# Nanobody substitutions against an anti-sigma factor antagonist

Target, a bacterial anti-sigma factor antagonist: MLNGDSIMEEKQINFTEKDINEVTVMCIKDERLDSRISHLYKQEFVKMKDAGIHDVVVDLSDVDFIDSSGLGSLLLGRRLFTADEGDLRIVGAHEKVSKMFEIAKLDRVFEFFDDLDSAVESFNEADV

Starting nanobody, numbered sequentially along the chain: EVQLVESGGGLVQAGGSLRLSCVASGINIANKILAWYRQPPGNERDWVATIIEGFTIYADSVKGRFTVSRDNAKNTLYLQMNSLEPEDTATYYCWDAKNDIWGQGTLVTVSS

A model of the two together, with the target as the first chain:
């Protein structure tokens, strides 16, 4: 149920998480990754770093909109994981969301993949 | 009406420094996606740097030499350019991504 009388205090985020070959895959289910919830995703990335996670794929397939705050949350996650010699890689960004990355020149920062298997396998490219 | 006005350009010798300003009106620059671009004479406009919240991203050609910052109280975006090279000669523009608005530009000439 809801957290008592705190309904106005916090928006909840909706994501799923799974491990594939020691890569953590976060599937964001929120349609909008914006200032309402970006701080909650920042907190999740900090939790992942604190748990020793550093090879992360974020699946944006269900995300229809992203703004500067949402981009900022992904940038924070990537900074945290690259500090531990990992990365945050992107799969599933649709045309509108992908355009925001291009406009911000974040296509030079993040690695993008068409499918989940390719993104997961990219963390082992040095062996293959 | 959104307006961006660049200033601070001029003639400088190689190895020198300049600070460009981009004063915004009609928008609050806090937490916006803003960028610097430059257009060398006779060439296409090239991306220089982007600022998103507290993150800055630079073109490889300017990393370590250029720094972007913003002053929210003055509603101004800055580009600090150090160790200037003749290849940095260009008209510099600031750009607001959301409204797709460009300033009129400020010319930087770096002589050898």
């Amino acid at each position: 149920m809801l957290n008592g009388d705190s309904i106005m205090e916090e928006k909840q985020i909706n994501f799923t998480e799974k491990d594939i070959n020691e890569v953590t895959v976060m599937c964001i289910k929120d349609e909008r990754l914006d200032s309402r919830i970006s701080h909650l995703y920042k907190q999740e990335f900090v939790k992942m770093k604190d748990a020793g996670i550093h090879d992360v794929v974020v699946d944006l397939s269900d995300v229809d909109f992203i703004d500067s705050s949402g981009l900022g949350s992904l940038l924070l996650g990537r900074r945290l994981f690259t500090a531990d010699e990992g990365d945050l890689r992107i799969v599933g960004a649709h045309e509108k969301v992908s355009k925001m990355f291009e406009i911000a020149k974040l296509d030079r920062v993040f690695e993008f993949f068409d499918d989940l298997d390719s993104a997961v396998e990219s963390f082992n490219e040095a062996d293959v | 009406e959104v307006q961006l006005v660049e200033s601070g350009g001029g003639l400088v010798q190689a190895g020198g420094s300049l600070r460009l300003s981009c004063v915004a009106s009609g928008i609050n620059i806090a937490n916006k996606i803003l960028a610097w671009y430059r257009q060398p004479p006779g060439n296409e406009r090239d991306w220089v740097a982007t600022i998103i919240e507290g993150f800055t991203i630079y073109a490889d050609s300017v990393k370590g030499r250029f720094t972007v910052s913003r002053d929210n109280a003055k509603n101004t975006l800055y580009l600090q350019m150090n160790s200037l090279e003749p290849e940095d000669t260009a008209t510099y523009y600031c750009w607001d991504a959301k409204n797709d608005i460009w300033g009129q530009g400020t010319l930087v000439t770096v002589s050898s």

Nothing was measured experimentally; all structures and binding effects are computational predictions.

## CDR1 and CDR2 contacts

The first mutant combined N31R and F55L. The nanobody's Asn31 had made a backbone hydrogen bond to target Ser68, and its Phe55 had rested on the target's helical Leu75, Leu76 and Arg79. Predicted affinity decreased sharply. No reliable complex emerged, and neither substitution could be blamed individually.

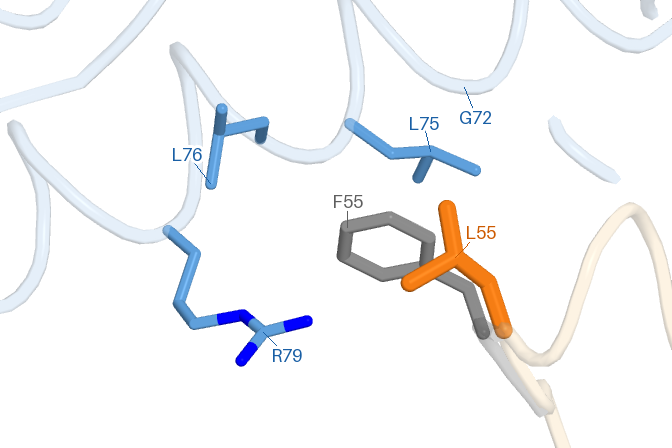
F55L laid onto the earlier pose near target Leu75, Leu76 and Arg79, with the old side chain gray, the new one orange and target residues blue. In every panel, a dashed line is a polar contact in that particular model; the discussion ignores those that don't recur across predictions.

T50A and E53A shortened two CDR2 side chains: Thr50, which lay against target Ala104, and Glu53, which formed a salt bridge with target Lys42. This mutant badly underperformed the starting design in silico. Its placement was uncertain, though alanine could not have kept the charge pairing.

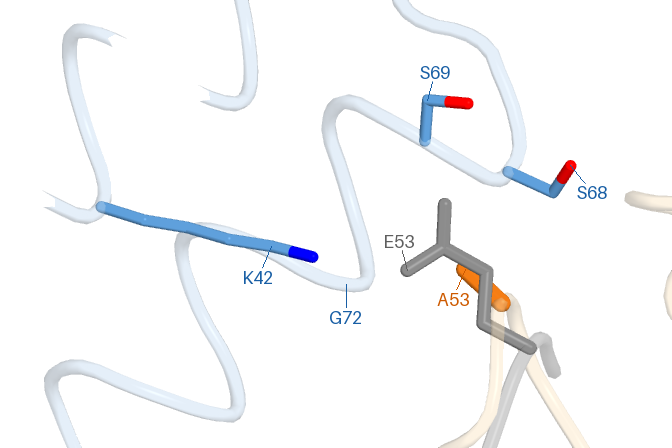
E53A beside target Lys42, Ser68 and Ser69.

Next, E53Q neutralized the partner of target Lys42, while I33V trimmed a CDR1 residue touching target Ser68 and Ala104. The modelled interaction got much weaker. Val33 kept those contacts, but Gln53 lost the salt bridge, instead touching target Ser68 and hydrogen-bonding to Ser69. The missing charge was a plausible cause, although it was not isolated.

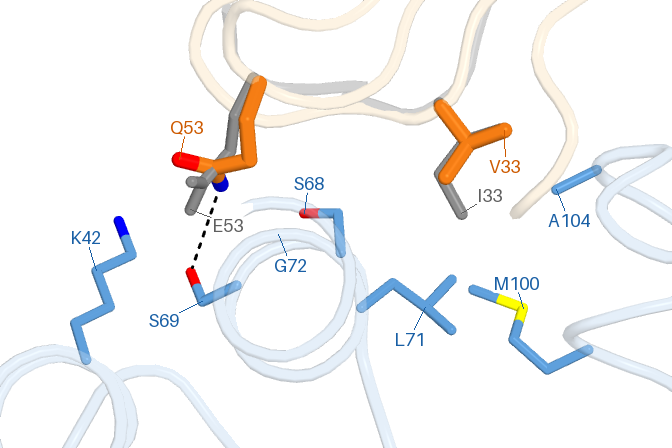
E53Q and I33V with target Lys42, Ser68, Ser69 and Ala104.

I52T placed a polar side chain where Ile52 had met target Ser68, Leu75 and Leu106, and F55L removed the ring from the neighboring patch. Predicted affinity fell far below that of the start. No dependable pose was found; together, the substitutions may have left too little nonpolar surface to cover the target's leucines.

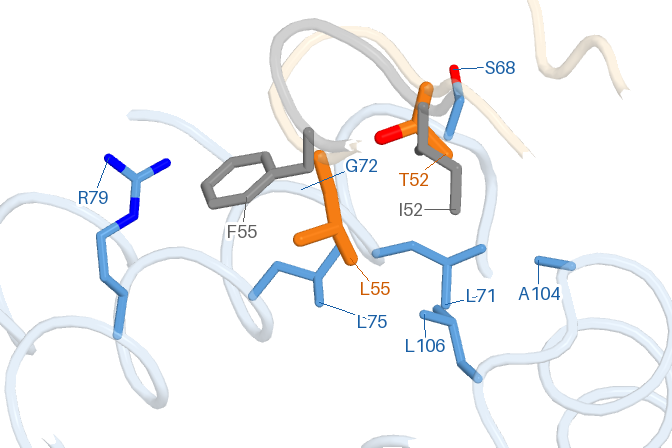
I52T and F55L laid onto the earlier pose, near target Leu75, Arg79 and Leu106.

E53N and F55N put asparagine in place of both the glutamate paired with target Lys42 and the ring on target Leu75, Leu76 and Arg79. The modelled interaction weakened greatly, and the binding mode was unresolved. A short, neutral amide probably substituted poorly for either a charge or a broad hydrophobic face.

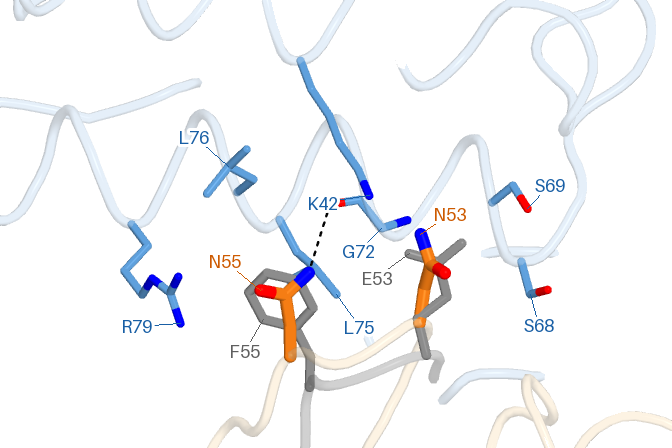
F55N and E53N near target Lys42, Leu75, Leu76 and Arg79.

## The hydrophobic contacts of CDR2 and CDR3

I52V shortened the side chain against target Ser68, Leu75 and Leu106, while A97L enlarged a CDR3 residue that only grazed target Ile103. The pair outperformed the start in silico and became the current lead. Val52 retained only Leu75, whereas Leu97 reached target Met100, Ile103 and Ala104. Wider coverage of that nonpolar patch was the likelier benefit, but the two substitutions were not separated.

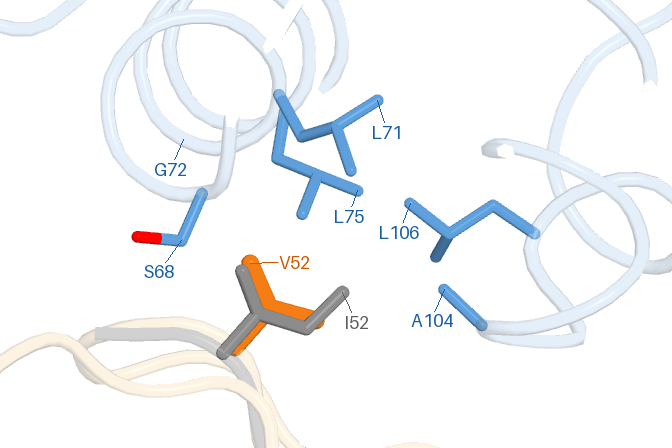
I52V among target Ser68, Leu75 and Leu106.

On this background, F55G removed the side chain covering target Leu75, Leu76 and Arg79, and Y58I replaced a tyrosine that brushed target Arg108. Predicted affinity decreased steeply. Gly55 hardly reached Leu75, and Ile58 made no consistent contact. Nearby, Val52 traded target Leu75 for Leu71, Ile33 left Ala104, and Glu53 exchanged its salt bridge for contacts with Ser68 and Ser69. The ring may therefore have helped seat the whole loop.

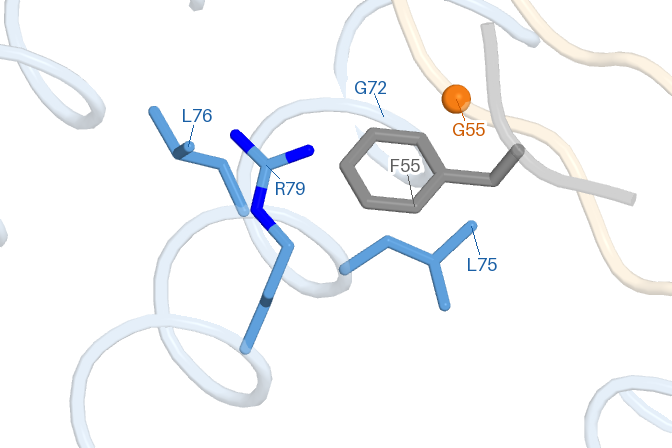
F55G opposite target Leu75, Leu76 and Arg79.

N31K changed the residue whose backbone bonded to target Ser68, and L97V shortened the leucine on target Met100, Ile103 and Ala104. The mutant strongly underperformed the current lead in silico. Lys31 kept the hydrogen bond, but Val97 held only Ile103. New contacts from Val52 to target Leu71 and Glu53 to target Ser69 apparently did not compensate.

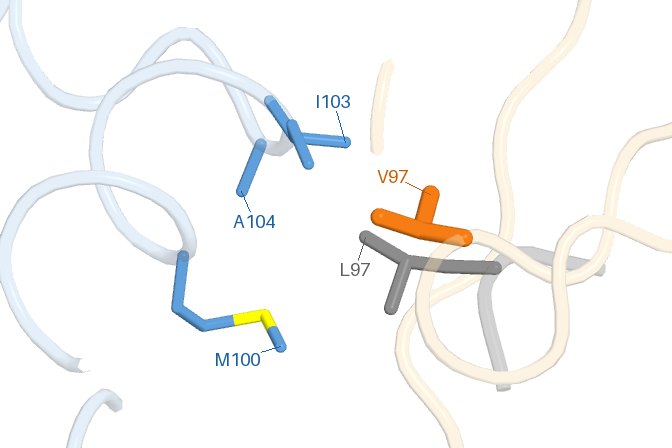
L97V facing target Met100, Ile103 and Ala104.

F55Y alone added a hydroxyl to the ring lying on target Leu75, Leu76 and Arg79. The modelled interaction became far weaker. Tyr55 touched the same residues, so the contacts did not explain the loss. One possibility was that the hydroxyl shed water without finding a hydrogen-bond partner.

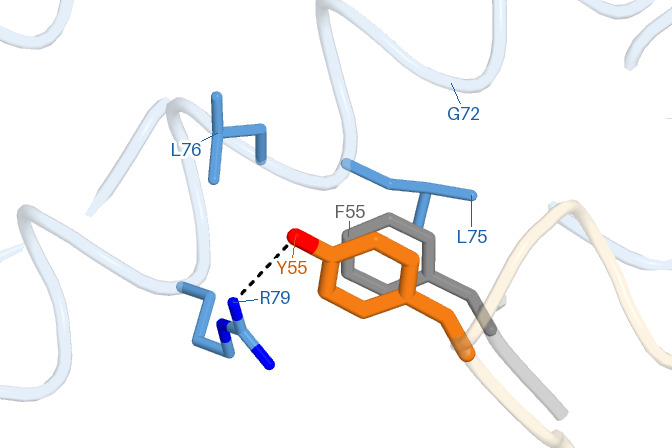
F55Y against target Leu75, Leu76 and Arg79.

I33M introduced a longer, flexible side chain where Ile33 met target Ser68 and Ala104, and F55N again put an amide opposite target Leu75 and Leu76. Predicted affinity dropped heavily, with no trustworthy pose. Since the other Asn55 mutant had behaved similarly, methionine was not necessarily responsible.

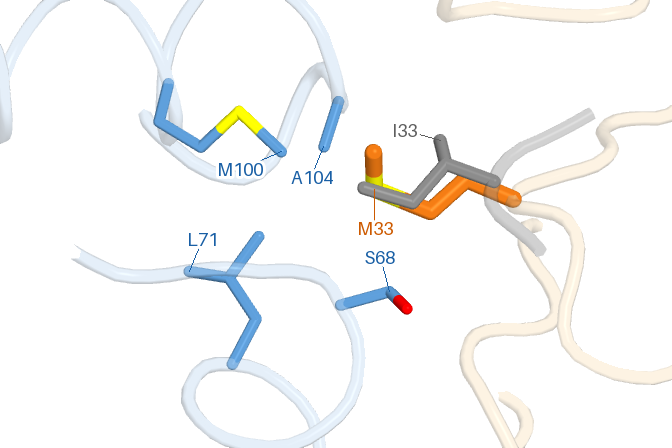
I33M near target Ser68, Met100 and Ala104.

L97V then appeared by itself, at the position covering target Met100, Ile103 and Ala104. It underperformed the current lead in silico. Val97 again touched only Ile103, although Ile33 picked up target Leu71 and Met100, and Val52 also reached Leu71. Leucine's extra reach thus seemed useful. The larger loss in the earlier double mutant suggested that Lys31 had carried a cost of its own.

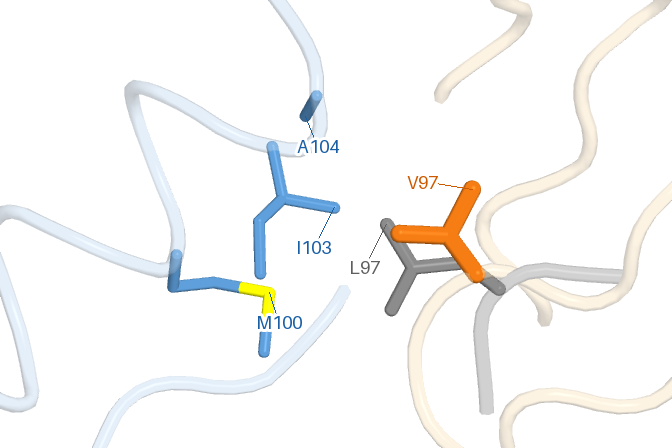
L97V with target Met100, Ile103 and Ala104.

## CDR1 and the flanks of CDR2

N28S altered a CDR1 residue with no persistent target contact, and N31G removed the side chain from the residue bonded to target Ser68. Predicted affinity was essentially unchanged, and the current lead was kept. Ser28 made no stable contact either, while Gly31 preserved the hydrogen bond, as a backbone interaction would allow.

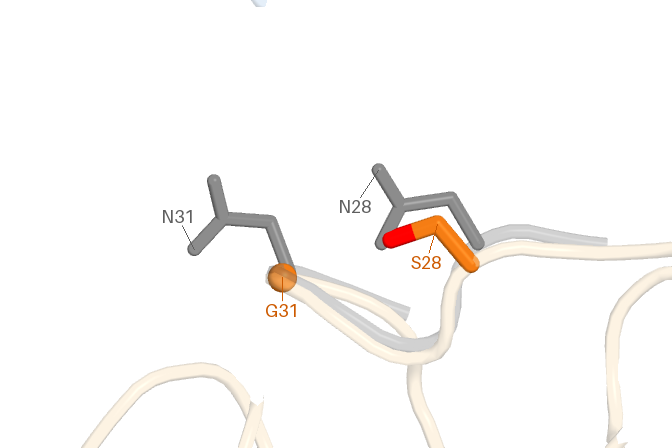
N31G and N28S, with no target residue close enough to be drawn.

K32R replaced a CDR1 lysine that skimmed target Ser68, and L97D put a carboxylate where leucine had covered target Met100, Ile103 and Ala104. The modelled interaction got much weaker, and the nanobody could not be placed reliably. Burying a charge against that nonpolar patch was probably costly, although Arg32 may have contributed.

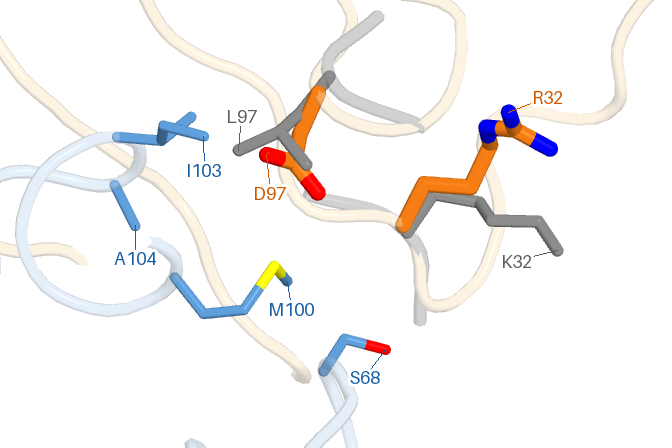
L97D and K32R near target Ser68, Met100, Ile103 and Ala104.

T50F put a large ring in place of the threonine against target Ala104. In silico, it underperformed the current lead by a wide margin. The pose shifted: Phe50 lay on target Leu106 and Val109, while Asn31 and Ile33 lost their hold on target Ser68, and Ile33 also left Ala104. In the framework, Asp46 gained a salt bridge to target Arg108, and Trp47 reached target Arg78 and Val109. The ring was probably too bulky for the original arrangement.

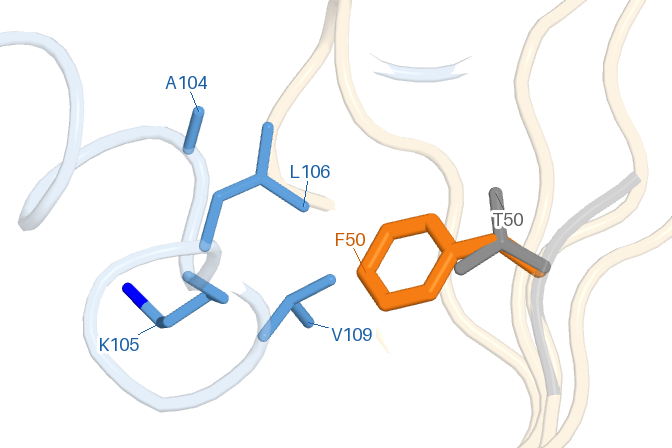
T50F with the old binder laid onto the new pose, near target Ala104, Leu106 and Val109.

F55Y, at the ring on target Leu75, Leu76 and Arg79, was paired with Y58K, at the tyrosine lightly touching target Arg108. Predicted affinity decreased. Tyr55 kept the ring's contacts, and Lys58 had no lasting partner. The loss was milder than with F55Y alone, for reasons the contacts did not reveal.

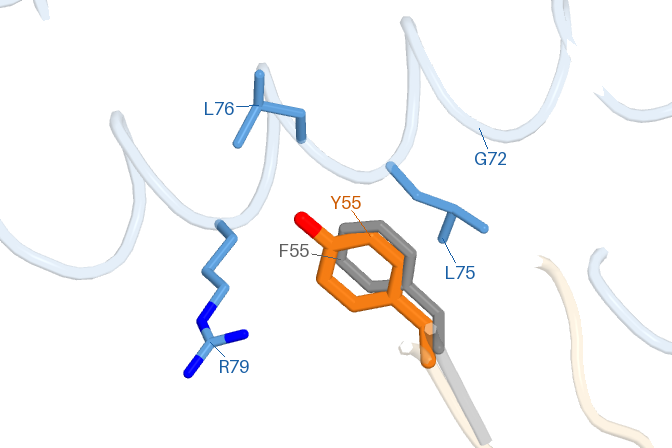
F55Y beside target Leu75, Leu76 and Arg79.

K32L removed the charge from the CDR1 residue that just reached target Ser68. The modelled interaction got stronger, and this mutant became the current lead. Leu32 made no regular target contact, so new packing across the interface did not explain the gain. Losing a positive charge, or a change in the loop's preferred shape, might have helped.

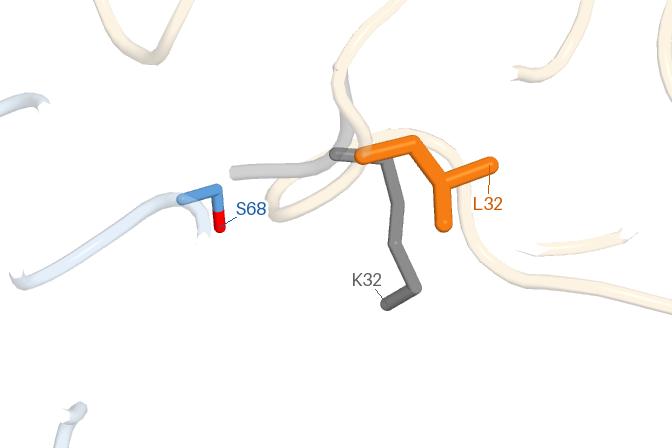
K32L near target Ser68.

N31G, at the backbone bond to target Ser68, was combined with G54E, at a CDR2 position with no sustained target contact. Predicted affinity increased, and both substitutions were kept. Gly31 maintained the bond, and Glu54 found no steady partner. Because N31G had been neutral alongside N28S, Glu54 was a plausible contributor, perhaps through longer-range attraction to target Lys42 or Arg79, but it was never tested alone.

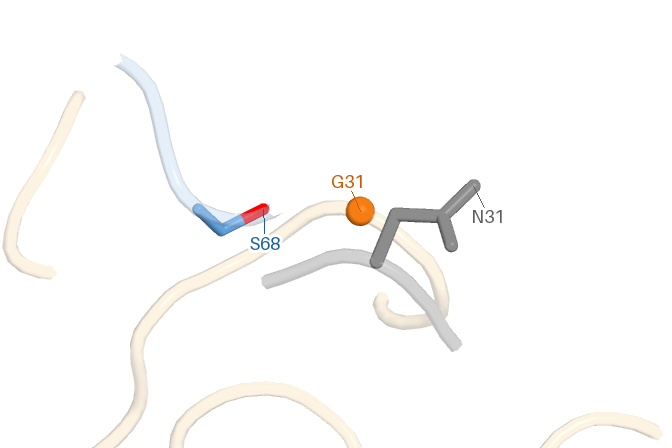
N31G next to target Ser68.

## The whole interface

The best design carried N31G, K32L, I52V, G54E and A97L. It far outperformed the start in silico, and its interface was predicted with confidence.

Final nanobody: EVQLVESGGGLVQAGGSLRLSCVASGINIAGLILAWYRQPPGNERDWVATIVEEFTIYADSVKGRFTVSRDNAKNTLYLQMNSLEPEDTATYYCWDLKNDIWGQGTLVTVSS

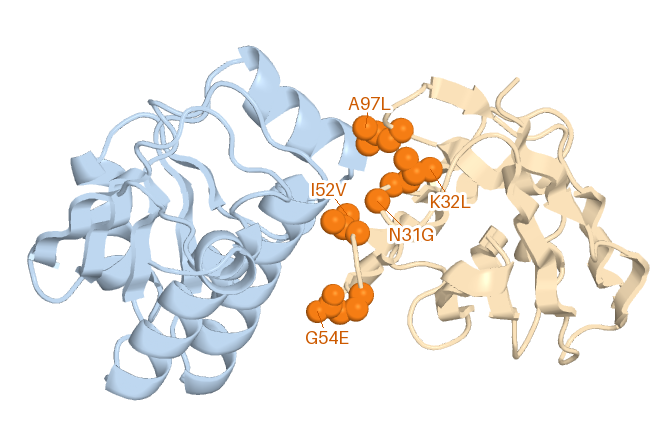
The final complex, with the target pale blue, the nanobody pale orange and side chains differing from the start as orange spheres.

The predictions favored hydrophobic side chains of the right size on the target's helices. Nanobody Phe55 covered target Gly72, Leu75, Leu76 and Arg79, and every mutant replacing it fared worse, even with tyrosine. Leu97 spanned target Met100, Ile103 and Ala104, where valine appeared too short. Ile33 against target Ser68 and Ala104, and Val52 against Ser68 and Leu75, filled out this surface. Position 50 appeared to suit a small residue, with threonine both touching target Ala104 and hydrogen-bonding to its backbone.

Acidic residues met the target's positive charges, with Glu53 pairing with Lys42 and Asp60 with Arg108. Like Asp60, three other nanobody contacts were never varied: Trp47 on target Lys105 and Arg108, Ile57 on Leu106 and Val109, and Trp95 on Ile103. At position 31, the backbone supplied the bond to target Ser68, so glycine sufficed, and leucine was preferred to lysine at 32.

The predictions argued most directly against bulk at nanobody position 50, a hydroxyl on the ring at 55 and a shorter side chain at 97. With less certainty, because the evidence came from double mutants, they also disfavored a neutral residue at 53, polar residues at 52 or 97, and added positive charge at 31.